# A helical minibinder against a peptide synthetase carrier domain

The binder covers a partly greasy surface edged with polar and charged side chains on the carrier domain of nonribosomal peptide synthetase 2 from Cochliobolus heterostrophus. All structures and outcomes here come from computation, and none from measurement.

Target: SKTESEVRNILAHISKTPTENISPLTSIYQLGLDSISAVQIASALRSQGYTIKATDVLKHTTCNDLAEHLDQIS

Starting binder, 92 residues: PPPEGLSPEERELRRVAELLELVEDLKEALELERAQRLEEARAQRGRRSPESIREAIRRIIASYDRKREEAEILEEMLKRRRERLRRRRRRQ

Backbone model:
Amino acid sequence: SKTESEVRNILAHISKTPTENISPLTSIYQLGLDSISAVQIASALRSQGYTIKATDVLKHTTCNDLAEHLDQIS
Amino acid sequence: PPPEGLSPEERELRRVAELLELVEDLKEALELERAQRLEEARAQRGRRSPESIREAIRRIIASYDRKREEAEILEEMLKRRRERLRRRRRRQ
């Protein structure tokens, strides 16, 4: 989905991982990310217009989960 | 979009406010992550020795106490910078 692609692109940028290496089921923990990264992810999503906090990112740790959550709240 | 002609001082106040929001978000995220890590360690009961689990818990607490302290120091520095900038604007 479009939201899933946006999430994947953000995860790829912050983790310095090519987007083709990130599946919809890849978790932020598999990318070696932590609370600081979750803040960065939430900040990037807020700049795209979503209302989201770092704790939401930590509760929805895969591309699929996070995208589904973002679609639900938008 | 490009800046709307804010003065250098106004841009800096806005930047400091944004950074304070990020620090608050970080403090909340650290508390959640700490709780998750502690829950994971406690779930190892029956699979690891009690001494191993107690040491893991001790390490988690120390690590997140350090991270929280660092975030609080940054927060205080940003609050002081905000107050200095606010004093300058009151004089103008």

Replacements always name binder residues. Each design is built on the incumbent, the best binder so far, and compared with it.

## Design 1: E28L+E33T

Q: On the first helix, E28 forms a salt bridge with target K53, and E33 hydrogen-bonds to target S35. Is E28L+E33T bad news for binding?

A: Yes, predicted binding falls. No reliable pose emerges, but leucine cannot pair with lysine, and threonine may be too short to reach the serine.

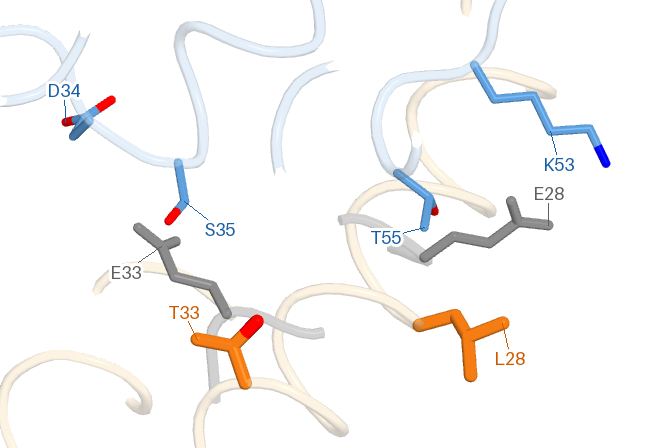
E28L+E33T near target D34, S35, K53 and T55, with old side chains gray, new ones orange and target residues blue. Throughout, dashed lines are the polar contacts of just the one model drawn; the text goes by what most predictions agree on, which may be fewer bonds.

## Design 2: L26F+E28D

Q: L26 rests on target S35, I36 and V39, while E28 pairs with target K53. Does L26F+E28D bring stronger binding?

A: No, modelled binding weakens, and the placement is uncertain. Phenylalanine may crowd the patch, or aspartate may keep the charge but lack the reach.

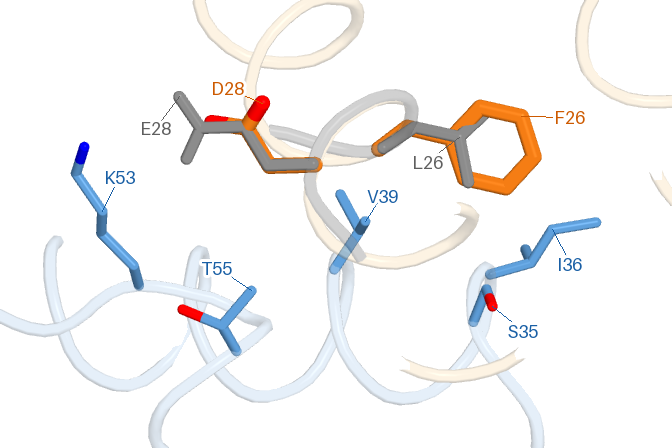
L26F+E28D beside target S35, I36, V39, K53 and T55.

## Design 3: P3E+S52A

Q: Neither P3, in a loop, nor S52, on the second helix, steadily touches the target. What is the net effect of P3E+S52A?

A: Essentially none is predicted, so the incumbent stays. The pose is uncertain, but the result suits positions away from the interface.

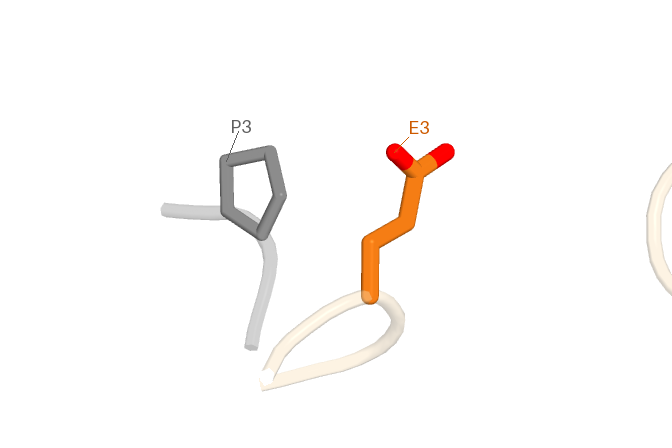
P3E, with no target residue close enough to draw.

## Design 4: K67M+R68L

Q: K67 and R68, on the second helix, have no lasting target contacts. Is K67M+R68L expected to enhance or reduce affinity?

A: It is expected to reduce it, and yields no dependable pose. The contacts do not explain this, though losing positive charge may matter.

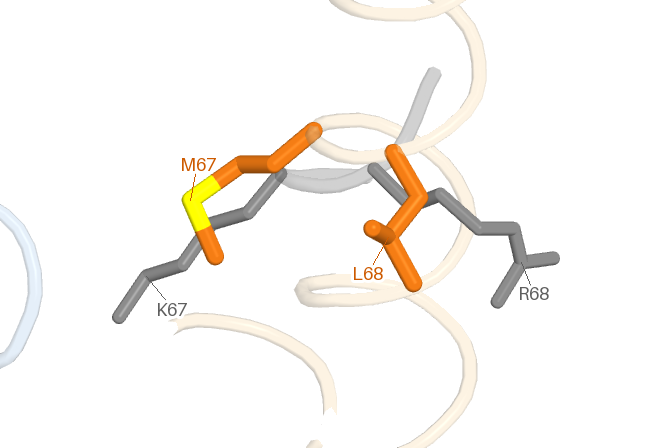
K67M+R68L, with no target residue close enough to draw.

## Design 5: L22T+L32G

Q: On the first helix, L22 lies against target V39, and L32 against target T55, L58 and K59. Would L22T+L32G bind more weakly or more strongly?

A: More weakly, by prediction, with no settled pose. Threonine is more polar than leucine, while glycine removes a packing side chain and may loosen the helix.

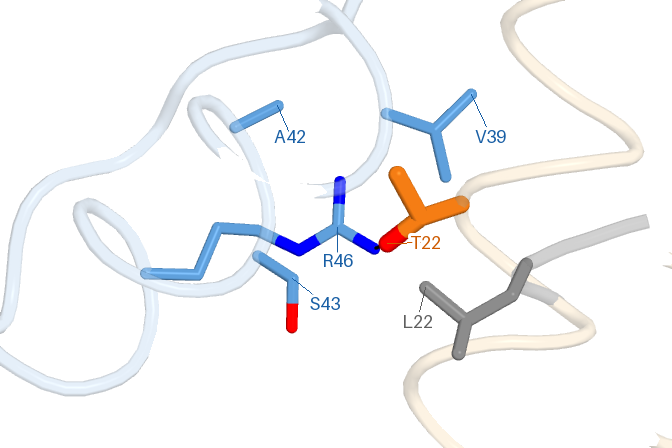
L22T near target V39, A42, S43 and R46.

## Design 6: L26S+E28R

Q: L26 covers target S35, I36 and V39, and E28 pairs with target K53. Is L26S+E28R bad news for binding?

A: Yes, computed binding drops. The pose is unresolved, but serine probably leaves the greasy patch uncovered, and arginine could repel the lysine.

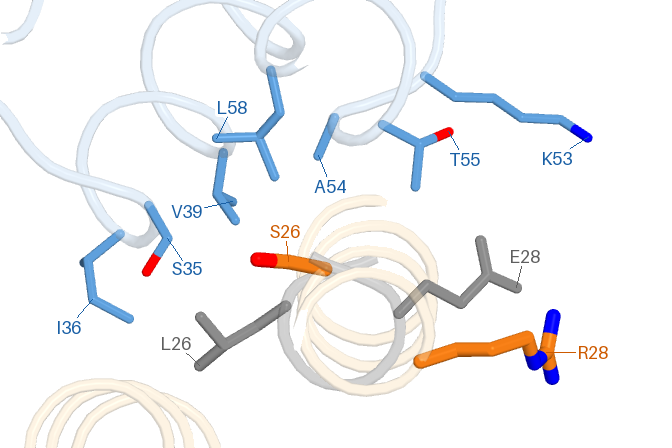
L26S+E28R among target S35, I36, V39, K53, A54, T55 and L58.

## Design 7: D25M+E28Q

Q: D25, on the first helix, forms a salt bridge with target R46, touches target A54 and hydrogen-bonds to its backbone. E28 pairs with target K53. Does D25M+E28Q strengthen binding?

A: No, it weakens in the model, which cannot place the binder reliably. Neutralizing both acids presumably costs their charge pairs, and methionine is a poor hydrogen-bond partner.

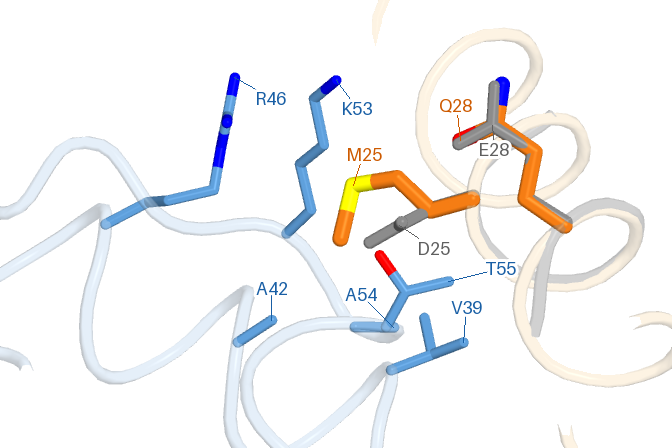
D25M+E28Q near target V39, A42, R46, K53, A54 and T55.

## Design 8: A29R+L32I

Q: A29, on the first helix, has a backbone hydrogen bond to target S35, and L32 meets target T55, L58 and K59. What is the net effect of A29R+L32I?

A: A predicted loss, with no trustworthy pose. Arginine may not fit where the backbone comes so close, though the isoleucine could also contribute.

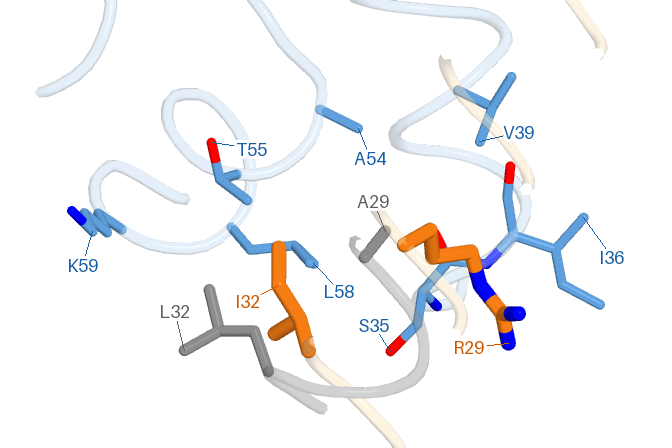
A29R+L32I against target S35, I36, V39, A54, T55, L58 and K59.

## Design 9: L20I+E70Q

Q: L20, on the first helix, and E70, on the second, lack steady target contacts. Should L20I+E70Q enhance or reduce affinity?

A: It is expected to do neither, and the incumbent stays. The pose is uncertain, but mild changes off the interface plausibly matter little.

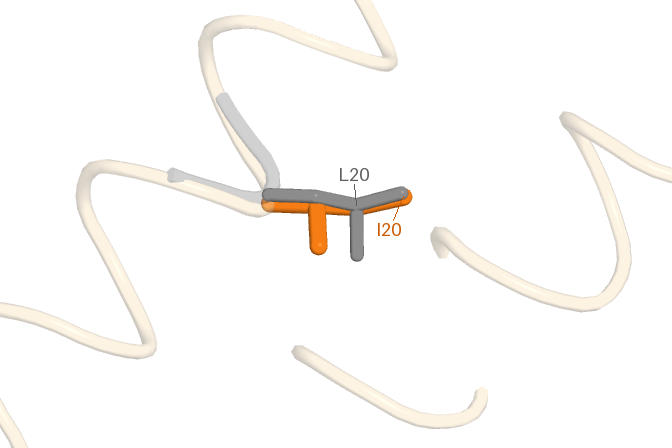
L20I, with no target residue close enough to draw.

## Design 10: D25W+L30H

Q: D25 engages target R46 and A54, and L30 leans on target S35 from the first helix. Would D25W+L30H bind more weakly or more strongly?

A: More weakly, the model suggests, without settling on a pose. Tryptophan trades a compact acid for a bulky ring, and histidine may pack less well than leucine.

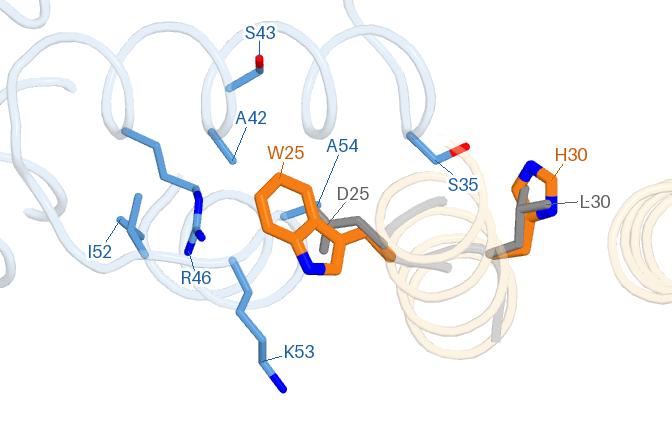
D25W+L30H near target S35, A42, S43, R46, I52, K53 and A54.

## Design 11: D25K+L32M

Q: D25 bonds to target R46 and A54, while L32 contacts target T55, L58 and K59. Is D25K+L32M bad news for binding?

A: Yes, predicted binding declines, and the docking is unclear. Lysine brings positive charge to a basic part of the target, and flexible methionine may pack less firmly.

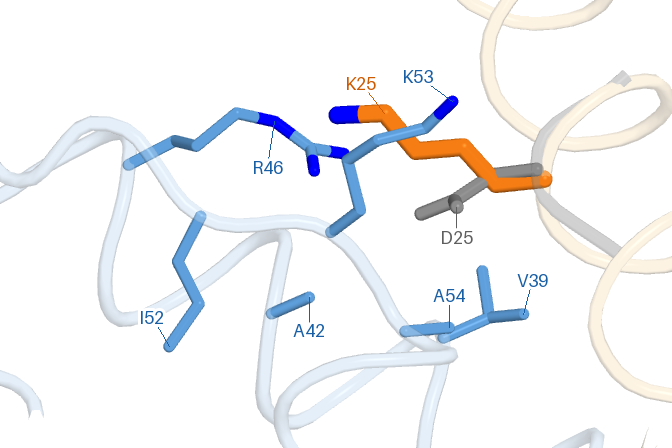
D25K, laid onto the earlier design's pose, near target V39, A42, R46, I52, K53 and A54.

## Design 12: L26I+E28A

Q: L26 sits on target S35, I36 and V39, and E28 reaches target K53. Does L26I+E28A bring stronger binding?

A: No, it is computed to weaken, with no firm pose. Isoleucine stays greasy but changes shape, and alanine cannot form the salt bridge. Every change at 28 so far has had a partner, so its own cost is unknown.

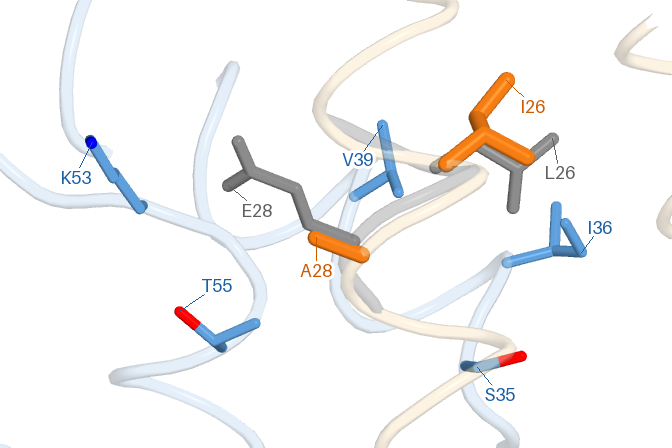
L26I+E28A beside target S35, I36, V39, K53 and T55.

## Design 13: D25F+L32Y

Q: D25 meets target R46 and A54, and L32 lies across target T55, L58 and K59. What is the net effect of D25F+L32Y?

A: A modelled loss, with the placement in doubt. Phenylalanine lacks the aspartate's polar chemistry, and either ring may hold the helix off the surface.

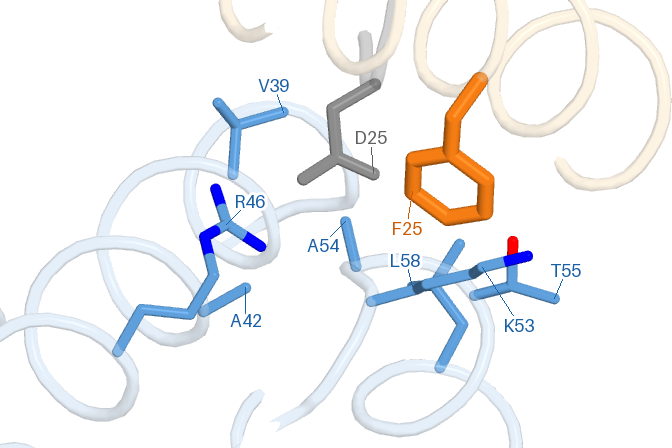
D25F near target V39, A42, R46, K53, A54, T55 and L58.

## Design 14: L22V+Y64I

Q: L22 presses on target V39, while Y64, on the second helix, has no steady target contact. Is L22V+Y64I expected to enhance or reduce affinity?

A: It is expected to enhance it greatly, and becomes the incumbent. V22 only grazes target V39, and I64 has no steady target contact either. Elsewhere, the L30 backbone gains a hydrogen bond to target S35, E33 settles against target Y29 and D34, and D25 loses its salt bridge with target R46. The smaller side chains may let the binder reseat itself, but neither can be credited alone.

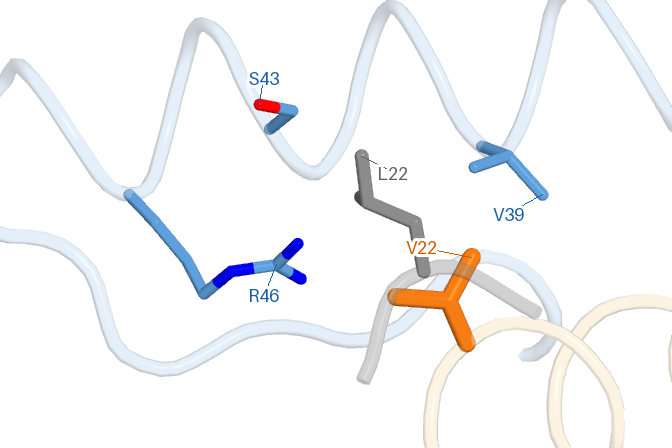
L22V near target V39, S43 and R46.

## Design 15: D25Y+Q36Y

Q: D25 now touches target K53 and A54, bonding to the latter's backbone. Q36, on the first helix, lies against target Y29 and hydrogen-bonds to it and to the target L58 backbone. Would D25Y+Q36Y bind more weakly or more strongly?

A: Far more weakly, by prediction, with no reliable pose. Tyrosines are probably too large to reproduce these close hydrogen bonds.

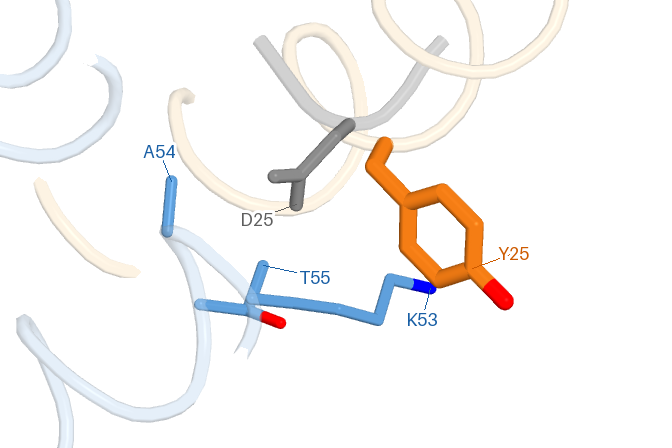
D25Y, laid onto the earlier design's pose, near target K53, A54 and T55.

## Design 16: D25P+R37F

Q: D25 meets target K53 and A54, and R37 rests on target Y29 from the first helix. Is D25P+R37F bad news for binding?

A: Yes, a large loss is predicted, and the pose is unresolved. Proline gives up the aspartate's hydrogen bond and may kink the helix, while phenylalanine lacks arginine's charge and flexibility.

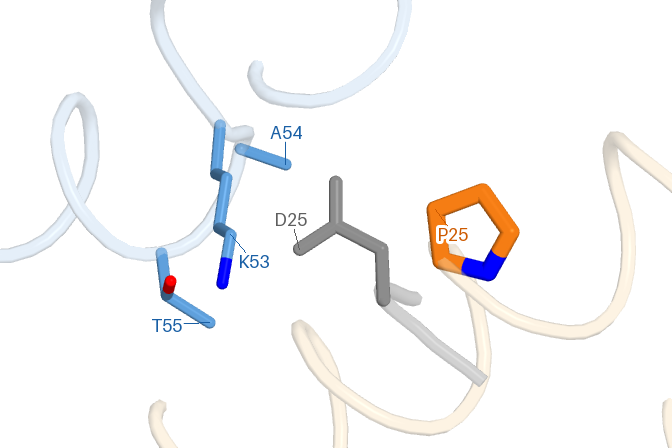
D25P beside target K53, A54 and T55.

## Design 17: K67I+E69A

Q: In the incumbent, K67 forms a salt bridge with target D34 and touches target I36. E69, also on the second helix, has no steady target contact. Does K67I+E69A strengthen binding?

A: No, predicted binding weakens. I67 loses the salt bridge and only brushes target I36, and A69 gains no steady contact. D25 regains target R46 and E33 packs against target S35, but Q36 no longer packs against target Y29. The lost charge pair is a plausible cause, though it is not isolated.

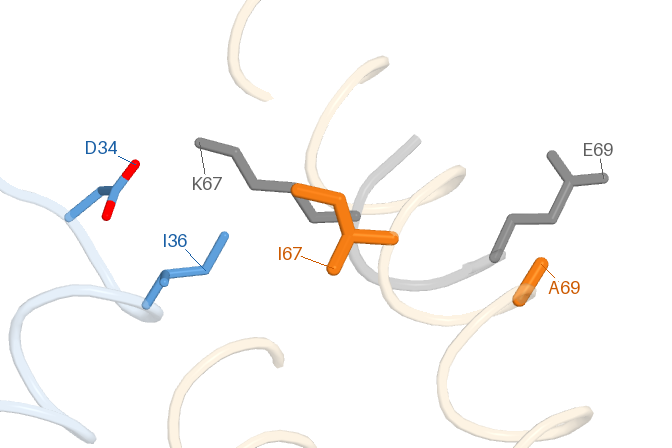
K67I+E69A with target D34 and I36.

## Design 18: L32I+R91L

Q: L32 touches target T55, L58 and K59, while R91, at the end of the second helix, has no steady target contact. What is the net effect of L32I+R91L?

A: A predicted gain, making this the incumbent. I32 meets the same target residues and L91 has no steady partner, so the contacts do not explain the improvement. Isoleucine is evidently tolerated here, which casts suspicion on A29R in design 8, although that design had a different parent.

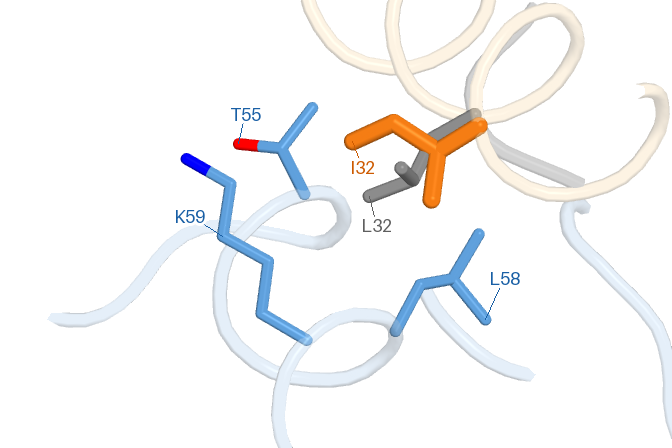
L32I against target T55, L58 and K59.

## What this target wants from a binder

The best binder overall is design 18, carrying L22V+L32I+Y64I+R91L. It has a confidently modelled interface and is predicted to bind far better than the start.

Final binder: PPPEGLSPEERELRRVAELLEVVEDLKEALEIERAQRLEEARAQRGRRSPESIREAIRRIIASIDRKREEAEILEEMLKRRRERLRRRRRLQ

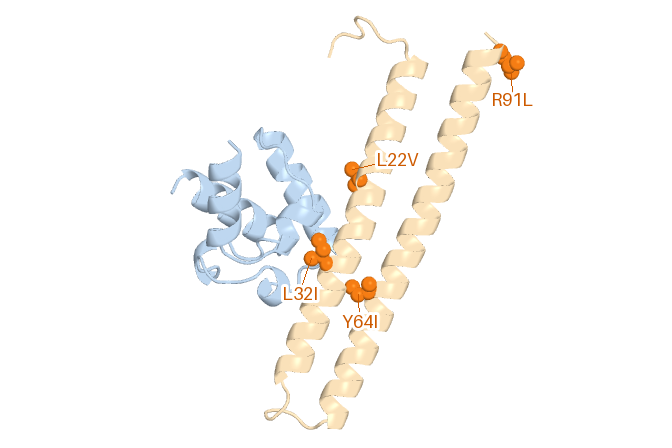
The final complex, with the target pale blue, the binder pale orange and side chains that differ from the start as orange spheres.

The predictions favor an interface carried by the first helix, with aliphatic side chains in the middle. L26 covers target S35, I36 and V39, and I32 lies on target T55, L58 and K59. Small A29 fits against target A54, T55 and L58, and both it and L30 make backbone hydrogen bonds to target S35.

Around these, they favor polar side chains of suitable reach. D25 hydrogen-bonds to target T55 and the A54 and T55 backbone. E33 bonds to target S35, Q36 to target Y29 and the L58 backbone, and R37 to the target L33 backbone, with all three resting on target Y29. From the second helix, K67 supplies a positive charge for target D34.

The largest predicted gain comes with smaller residues at binder positions 22 and 64 together. The predictions discourage replacing binder D25, E28 or K67, putting rings at 26, 32 or 36, enlarging 29, and placing glycine or proline in the contact helix. Because every replacement has a partner, these preferences remain inferences about single positions.